# Side chain replacements in a minibinder against a PilZ domain-containing protein

The target was a PilZ domain-containing protein from Pseudomonadota.

Target sequence: MAAFGSARPVDERGTPRDEVHFRTRAFGPDARPVNLLIVNISALGLMARCDVPYKVGDRLTVTLPVVGVITTEIRWLLGGRIGCELDQAIELADYYDLLAVLLRGR

Starting binder sequence: MTFEEARKILIAKIGKKPEDLDRVLFENGVSLEKSESEKFVYEDENYELSVIEFISGSRYAVLVKIDENGSFELVAYLNLDEQ

Folding the sequences together gives this model.
């Protein structure tokens, strides 16, 4: 695996992605709680490890610091990982405030 | 390579050290589509083999083990379109 050609990978819309390791709670269909381990994030989406066998199209309400509870849609599931698209992009200033917390363990 | 060829290679990796898919997903972004998948039983365990395609055009075959609760364990993956 080659080193990064730029400082950070970007998603398909050119939004930088950041590697994190953050445990949080989310709520799935029927408001059932689930624990997520978020492993990467951008202003448009997140990837998490999740042991619940959701389906594409299922919606999760995810608890994050700084920005609070956000709504997402599962776009893919693979090998115990889920890729979630945020319903609304996180404003850039809020995103970097969030990222500072996620990386510093607050 | 073909789905059938990848299947043979990936089945041979069952029981060996699992590979880390998180790096591939991080490096290639989160926008992917699962285009083919197959569930099968091997040595009394349930597995799913899938072809995933990133928006970049990169394709991987991914083999996961499925437990009785529907939880997944990554077994192995194979790059179908080495650049």
């Amino acid at each position: 695996m080659a080193a990064f050609g730029s400082a950070r990978p970007v998603d398909e819309r050119g939004t930088p992605r950041d590697e994190v390791h953050f445990r949080t709670r989310a709520f799935g269909p029927d408001a059932r709680p689930v624990n997520l381990l978020i492993v990467n994030i951008s202003a448009l989406g997140l990837m998490a490890r999740c042991d619940v066998p959701y389906k594409v199209g299922d919606r999760l309400t995810v608890t994050l610091p700084v920005v609070g509870v956000i709504t997402t849609e599962i776009r893919w599931l693979l090998g115990g990982r889920i890729g979630c698209e945020l319903d609304q992009a996180i404003e850039l200033a809020d995103y970097y405030d969030l990222l500072a917390v996620l990386l510093r363990g607050r | 390579m073909t789905f059938e060829e990848a299947r043979k290679i990936l089945i041979a990796k069952i029981g060996k050290k699992p590979e880390d898919l998180d790096r591939v997903l991080f490096e290639n972004g989160v926008s992917l589509e699962k285009s083919e998948s197959e569930k099968f039983v091997y040595e009394d365990e349930n597995y799913e083999l899938s072809v995933i395609e990133f928006i970049s055009g990169s394709r991987y075959a991914v083999l996961v083990k499925i437990d009785e609760n529907g939880s997944f364990e990554l077994v192995a993956y194979l790059n179908l379109d080495e650049q």

Every structure and binding outcome here was predicted from a modeled interface, and none was measured.

## Variant 1: L21Y

The first replacement put tyrosine at L21, in helix 2 of the binder. The starting design had no reliable placement on the target, so the leucine's partners were unknown. Predicted binding was reduced. The variant could not be placed reliably either, leaving no contacts to explain the drop.

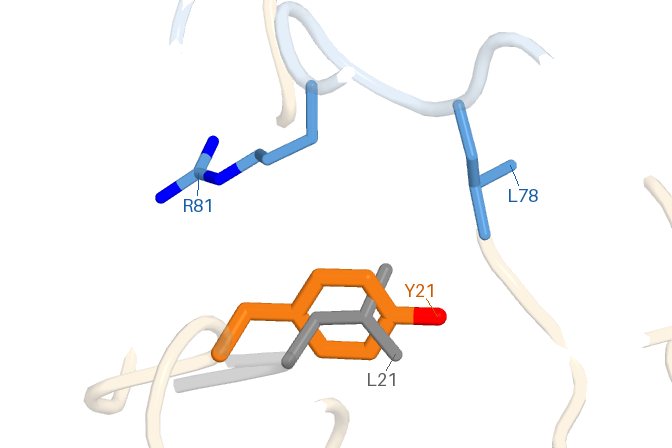
L21Y near target L78 and R81, with the old side chain in gray, the new one in orange and target residues in blue. Here and below, any dashes link polar atoms that lie close in one sampled model; only those that persist from model to model count as bonds in the text.

## Variant 2: L32P

Binder L32, a loop residue with no established partners, became proline. Computed binding stayed about the same, and the start remained the current lead. Proline restricts the backbone, but here the binder's position on the target was still uncertain.

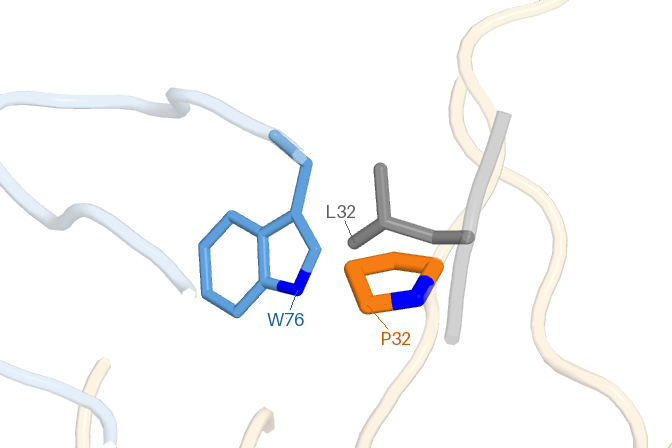
L32P beside target W76.

## Variant 3: L25Y

Tyrosine replaced binder L25 in helix 2, whose contacts were also undefined. Predicted affinity fell. The side chain had gained bulk and a hydroxyl, but without a trustworthy complex neither could be blamed.

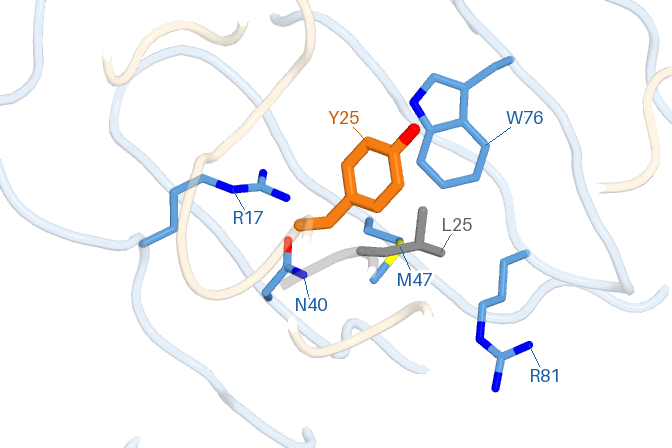
L25Y with target R17, N40, M47, W76 and R81.

## Variant 4: E27Y

Further along the binder's helix 2, E27, with no known partner, traded its negative charge for an aromatic ring. Predicted binding was essentially unchanged, and the docking remained unresolved.

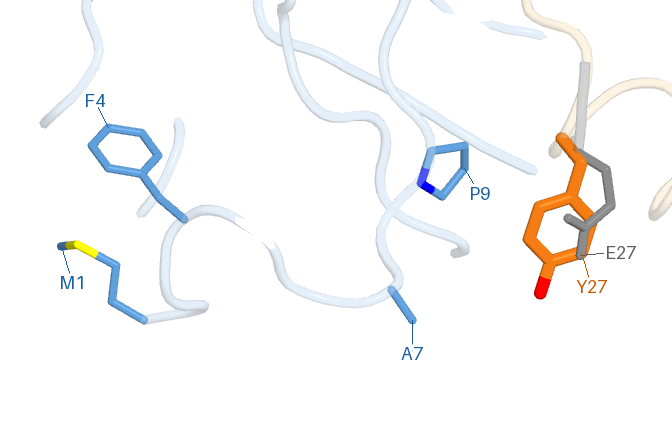
E27Y with target M1, F4, A7 and P9.

## Variant 5: K34Y

Binder K34, a loop lysine with no assignable contacts, was changed to tyrosine. This variant was predicted to bind more weakly than the start. No dependable binding mode emerged to show why.

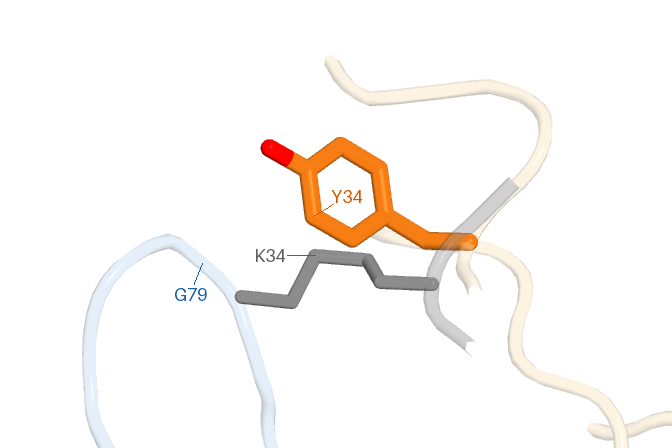
K34Y near target G79, with the old binder superposed on the new pose.

## Variant 6: R23P

Proline took the place of binder R23 in helix 2, again with no established contacts. Computed binding went down. The placement stayed uncertain, though proline lacks the amide hydrogen used in helical hydrogen bonding and may have disturbed the helix.

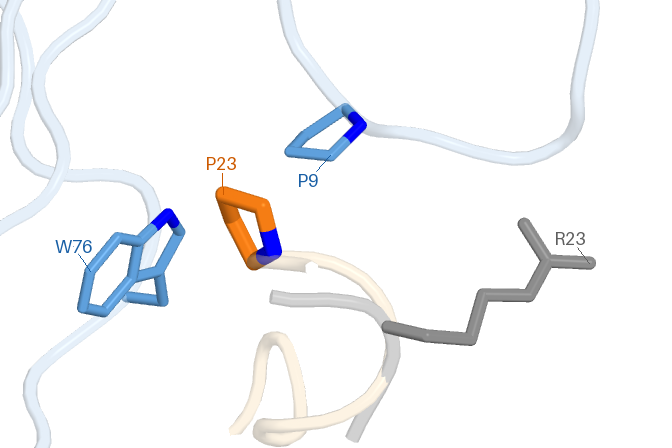
R23P with target P9 and W76, the old binder overlaid on the new pose.

## Variant 7: L21N

Binder L21 in helix 2, its partners still unknown, became the small, polar asparagine. Predicted affinity fell, so the start was still the current lead. Both asparagine and tyrosine had added a polar group here, which hinted at a preference for a nonpolar side chain, but no reliable complex backed that up.

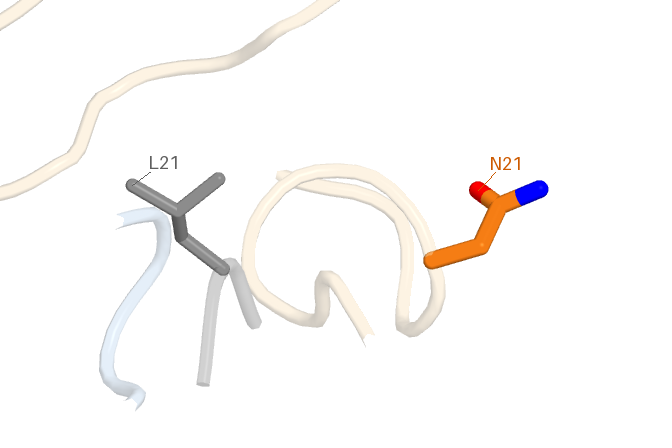
L21N with the old binder superposed on the new pose and no target residue near enough to draw.

## Variant 8: S35M and S50Q

Two binder serines without defined contacts changed together: S35 in strand 1 to methionine and S50 in strand 2 to glutamine. Predicted binding was improved, and this variant became the current lead.

The binder now had a credible position on the target. Its M35 lay against target L77 and L78, while its Q50 touched target L78 and hydrogen-bonded to the backbone of G79. The longer side chains probably reached a hydrophobic stretch of strand that serine was too short and polar to cover. Neither replacement was tested alone, so the credit belonged to the pair.

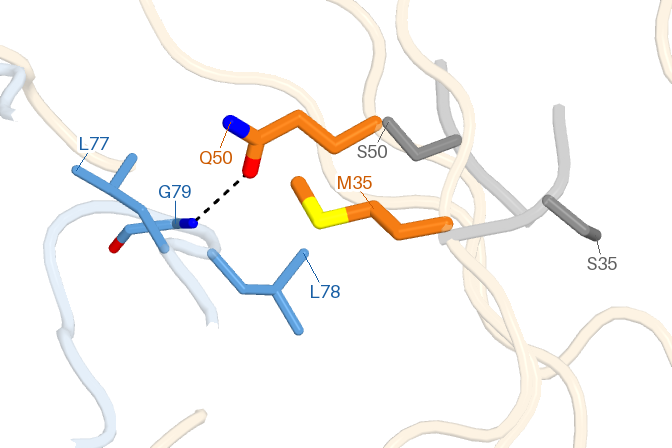
S35M and S50Q with target L77, L78 and G79.

## Variant 9: F72P

With M35 and Q50 carried forward, binder F72 in strand 4 became proline. The phenylalanine had rested against target P53 and G80 and shared a backbone hydrogen bond with target D51. Predicted affinity rose sharply, making this the current lead.

P72 kept only the contact with target G80. Binder S71 stopped packing against target D51 and hydrogen-bonded to its backbone instead, while binder S31 lost a hydrogen bond to target E12. A compact, rigid residue may have fitted these target loops better, although the contacts alone did not account for so large a gain.

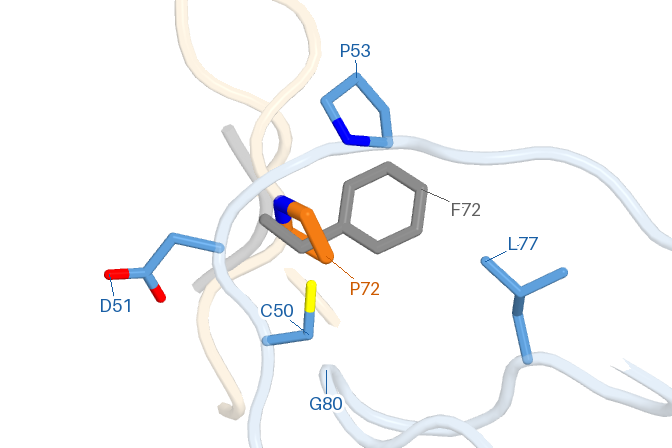
F72P with target C50, D51, P53, L77 and G80.

## Variant 10: V64S

Serine replaced binder V64, a strand 3 residue that had leaned on target G79. There was little change in computed binding, and valine was kept.

S64 only grazed target G79, and binder L21 lost its contact with that glycine, but binder Q50 gained a hydrogen bond to the backbone of target L77. The new bond may have offset the looser packing.

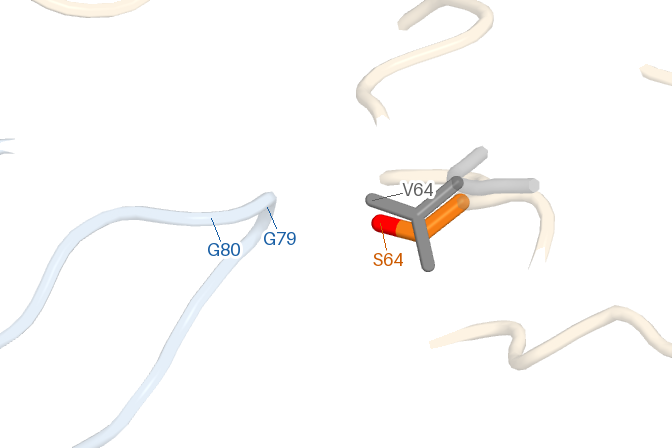
V64S beside target G79 and G80.

## Variant 11: L21F

In the current lead, L21 of helix 2 touched target G79 and R81. Replacing it with phenylalanine left predicted affinity about level, so leucine stayed.

F21 met target L78 instead, as did binder F54. One set of packing contacts apparently substituted for another. This fitted a tolerance for nonpolar residues at position 21, though tyrosine and asparagine had been tested in a different background.

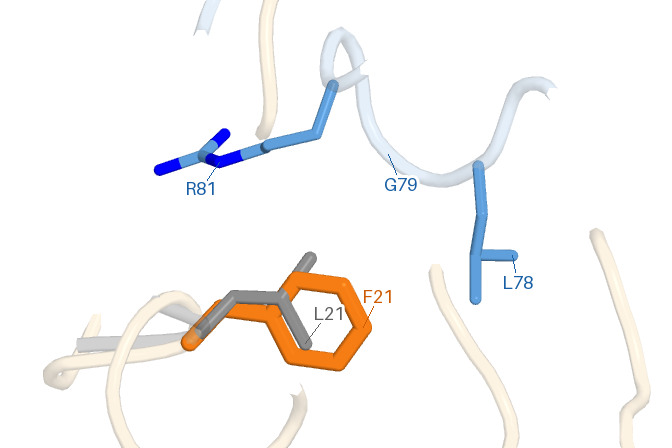
L21F with target L78, G79 and R81.

## Variant 12: G70M

Binder G70 in strand 4, which had just brushed target P53, became methionine. Computed binding went down steeply.

M70 made only glancing contact with target D51 and P53. Binder S71 gained hydrogen bonds to the backbone of target C50 and D51 and packed against D51. However, binder L21 lost its packing and Q50 its hydrogen bond with target G79, and binder P72 left target G80. The added bulk likely shifted the binder away from the G79 and G80 loop, a loss the new bonds did not repay.

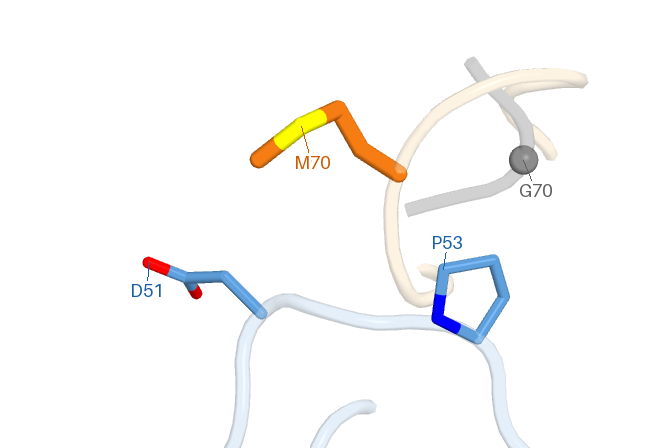
G70M near target D51 and P53.

## Variant 13: D22I and L25Y

This variant combined D22I and L25Y in the binder's helix 2. D22 had formed salt bridges with target R49 and R81 and touched V39, while L25 had nestled among target M47, W76 and R81. The variant was predicted to bind far more weakly.

It no longer had a dependable docked position. Isoleucine could not pair with the arginines, and tyrosine may have crowded the leucine's site. L25Y alone had also lowered predicted binding in the starting design, but its share of this loss could not be separated out.

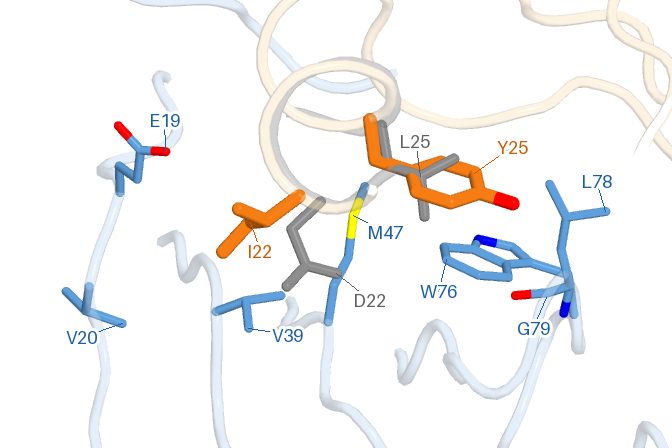
D22I and L25Y overlaid on the earlier design's pose, with target residues including V39, M47 and W76.

## Variant 14: L25R and F26Y

In the same helix, binder L25 became arginine and F26 became tyrosine. The leucine had contacted target M47, W76 and R81, and the phenylalanine target P9, R17, D18, E19 and N40. Predicted binding was greatly reduced.

The complex was too uncertain to yield new contacts. Arginine may have brought an unwelcome positive charge into a largely hydrophobic site beside target R81, or the tyrosine hydroxyl may have lacked room. Either replacement, or both, could have been responsible.

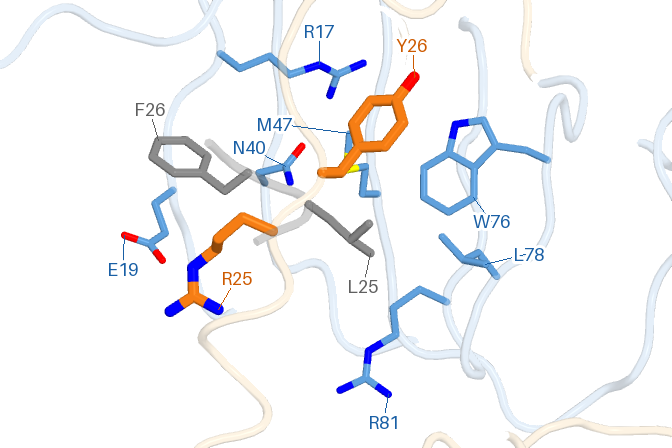
L25R and F26Y superposed on the earlier design's pose, with target R17, E19, N40, M47, W76, L78 and R81.

## Variant 15: L32P

The loop replacement L32P was now made in the binder carrying M35, Q50 and P72, where L32 lay against target W76. Predicted affinity rose, and the variant took over as the current lead.

P32 stayed on target W76. Binder R23 gained packing against target E19, and binder E33 came close to the like-charged target E12. Proline often sits well on aromatic rings, and it may have steadied the loop while preserving that contact. The same replacement had been neutral in the start, suggesting that it helped only once the rest of the interface was seated.

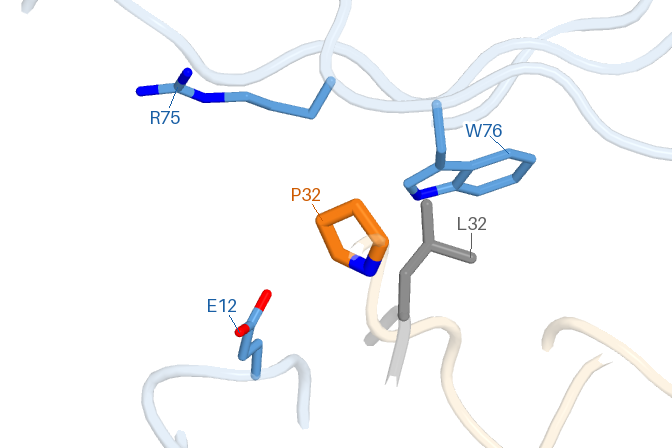
L32P with target E12, R75 and W76.

## Variant 16: E33D

Binder E33, the loop glutamate near target E12, was shortened to aspartate. Computed binding held roughly steady, and the replacement was not kept.

D33 had no persistent contact with the target. Separating the negative charges brought no clear benefit, so their repulsion had probably been mild.

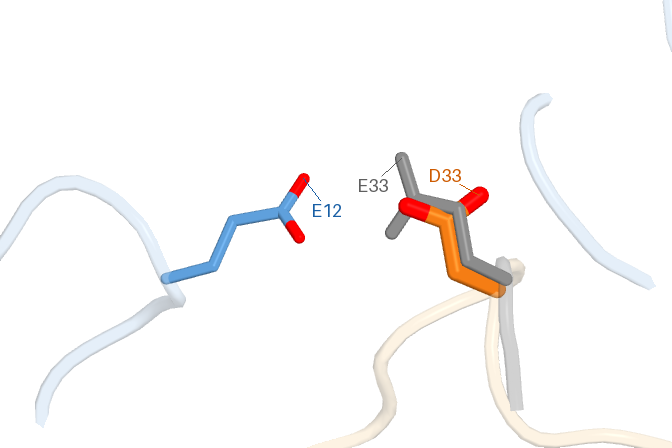
E33D near target E12.

## Variant 17: M35I

In strand 1, binder M35, which in the current lead rested on target L78, became isoleucine. Predicted binding was about unchanged, and methionine was retained.

I35 merely skimmed target W76, L77 and L78, while binder P32 picked up contact with target R75. That gain may have compensated for the branched side chain's shorter reach.

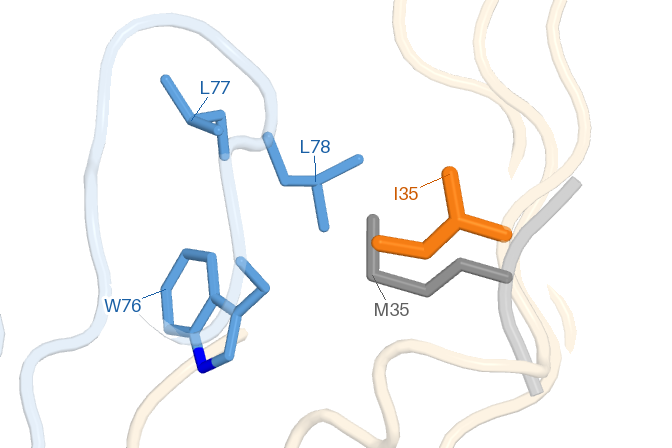
M35I with target W76, L77 and L78.

## Variant 18: V30D

Aspartate replaced binder V30, a loop residue that had sat against target W76. Predicted affinity fell a long way.

D30 turned to target D11 and E12, hydrogen-bonded to the E12 backbone and formed a salt bridge with target R17, but also lay near the negative charge of E12. Binder R23 lost its packing with target E19, and binder L25 lost target M47. The new polar contacts probably could not make up for the repulsion and the lost hydrophobic cover of W76 and M47.

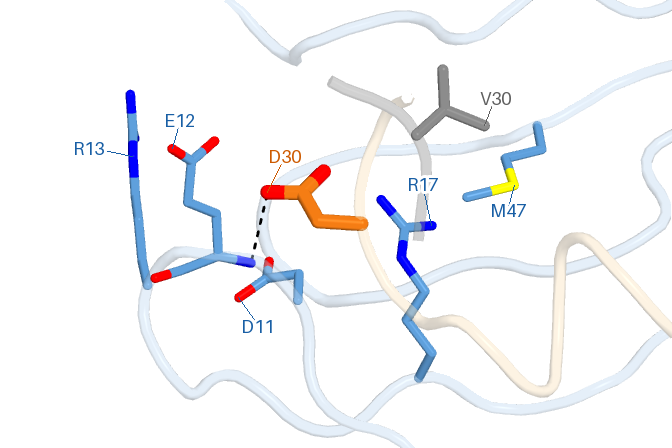
V30D with target D11, E12, R13, R17 and M47, the old binder overlaid on the new pose.

## Variant 19: D22M

Binder D22 in helix 2, which touched target V39 and paired with R49 and R81, was replaced by methionine alone. Computed binding went down heavily, and the current lead stood.

The binder could no longer be placed with confidence. Both variants with a hydrophobic residue at position 22 had now behaved this way, and this one isolated the position. The likeliest cause was the loss of the carboxylate that balanced the target's arginines.

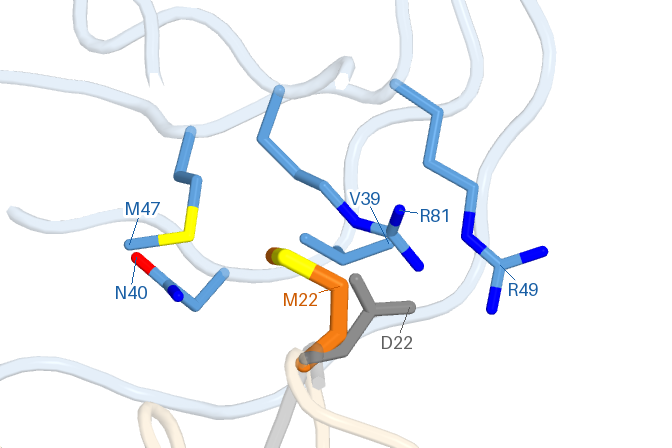
D22M superposed on the earlier design's pose, with target V39, N40, M47, R49 and R81.

## The final design: L32P, S35M, S50Q and F72P

Variant 15 was the best overall. It had a confidently modeled interface and was predicted to bind far more tightly than the start.

Final binder sequence: MTFEEARKILIAKIGKKPEDLDRVLFENGVSPEKMESEKFVYEDENYELQVIEFISGSRYAVLVKIDENGSPELVAYLNLDEQ

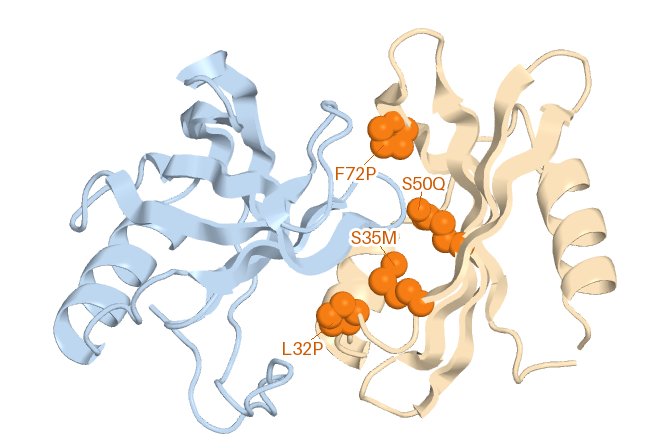
The whole final complex, with the target in pale blue, the binder in pale orange and side chains that differ from the start as orange spheres.

## What the predictions favored against this target

On binder helix 2, the predictions favored aspartate at 22, facing target R49 and R81. Beside it, binder L25 packed against target M47 and W76, binder F26 met target P9, R17 to E19 and N40, and binder R23 formed a salt bridge with target E19. Nonpolar side chains looked preferable at 25 and 26, although F26 was never changed alone.

The target's W76 to G80 stretch appeared to want mostly hydrophobic cover. Binder V30 and P32 supplied it at W76, and binder M35, I52 and V62 at L78, with binder Q50 adding packing and a hydrogen bond to the G79 backbone. Near target G80 and P53, compact residues were favored: proline at binder position 72 and glycine at 70. Binder positions 21, 33, 35 and 64 each tolerated a replacement without predicted gain.

The predictions argued against removing the charge at binder position 22, putting an acid at 30, adding bulk at 70 or placing tyrosine at 25. On less certain evidence, they also disfavored arginine at 25, polar groups at 21, proline at 23 and tyrosine at 34.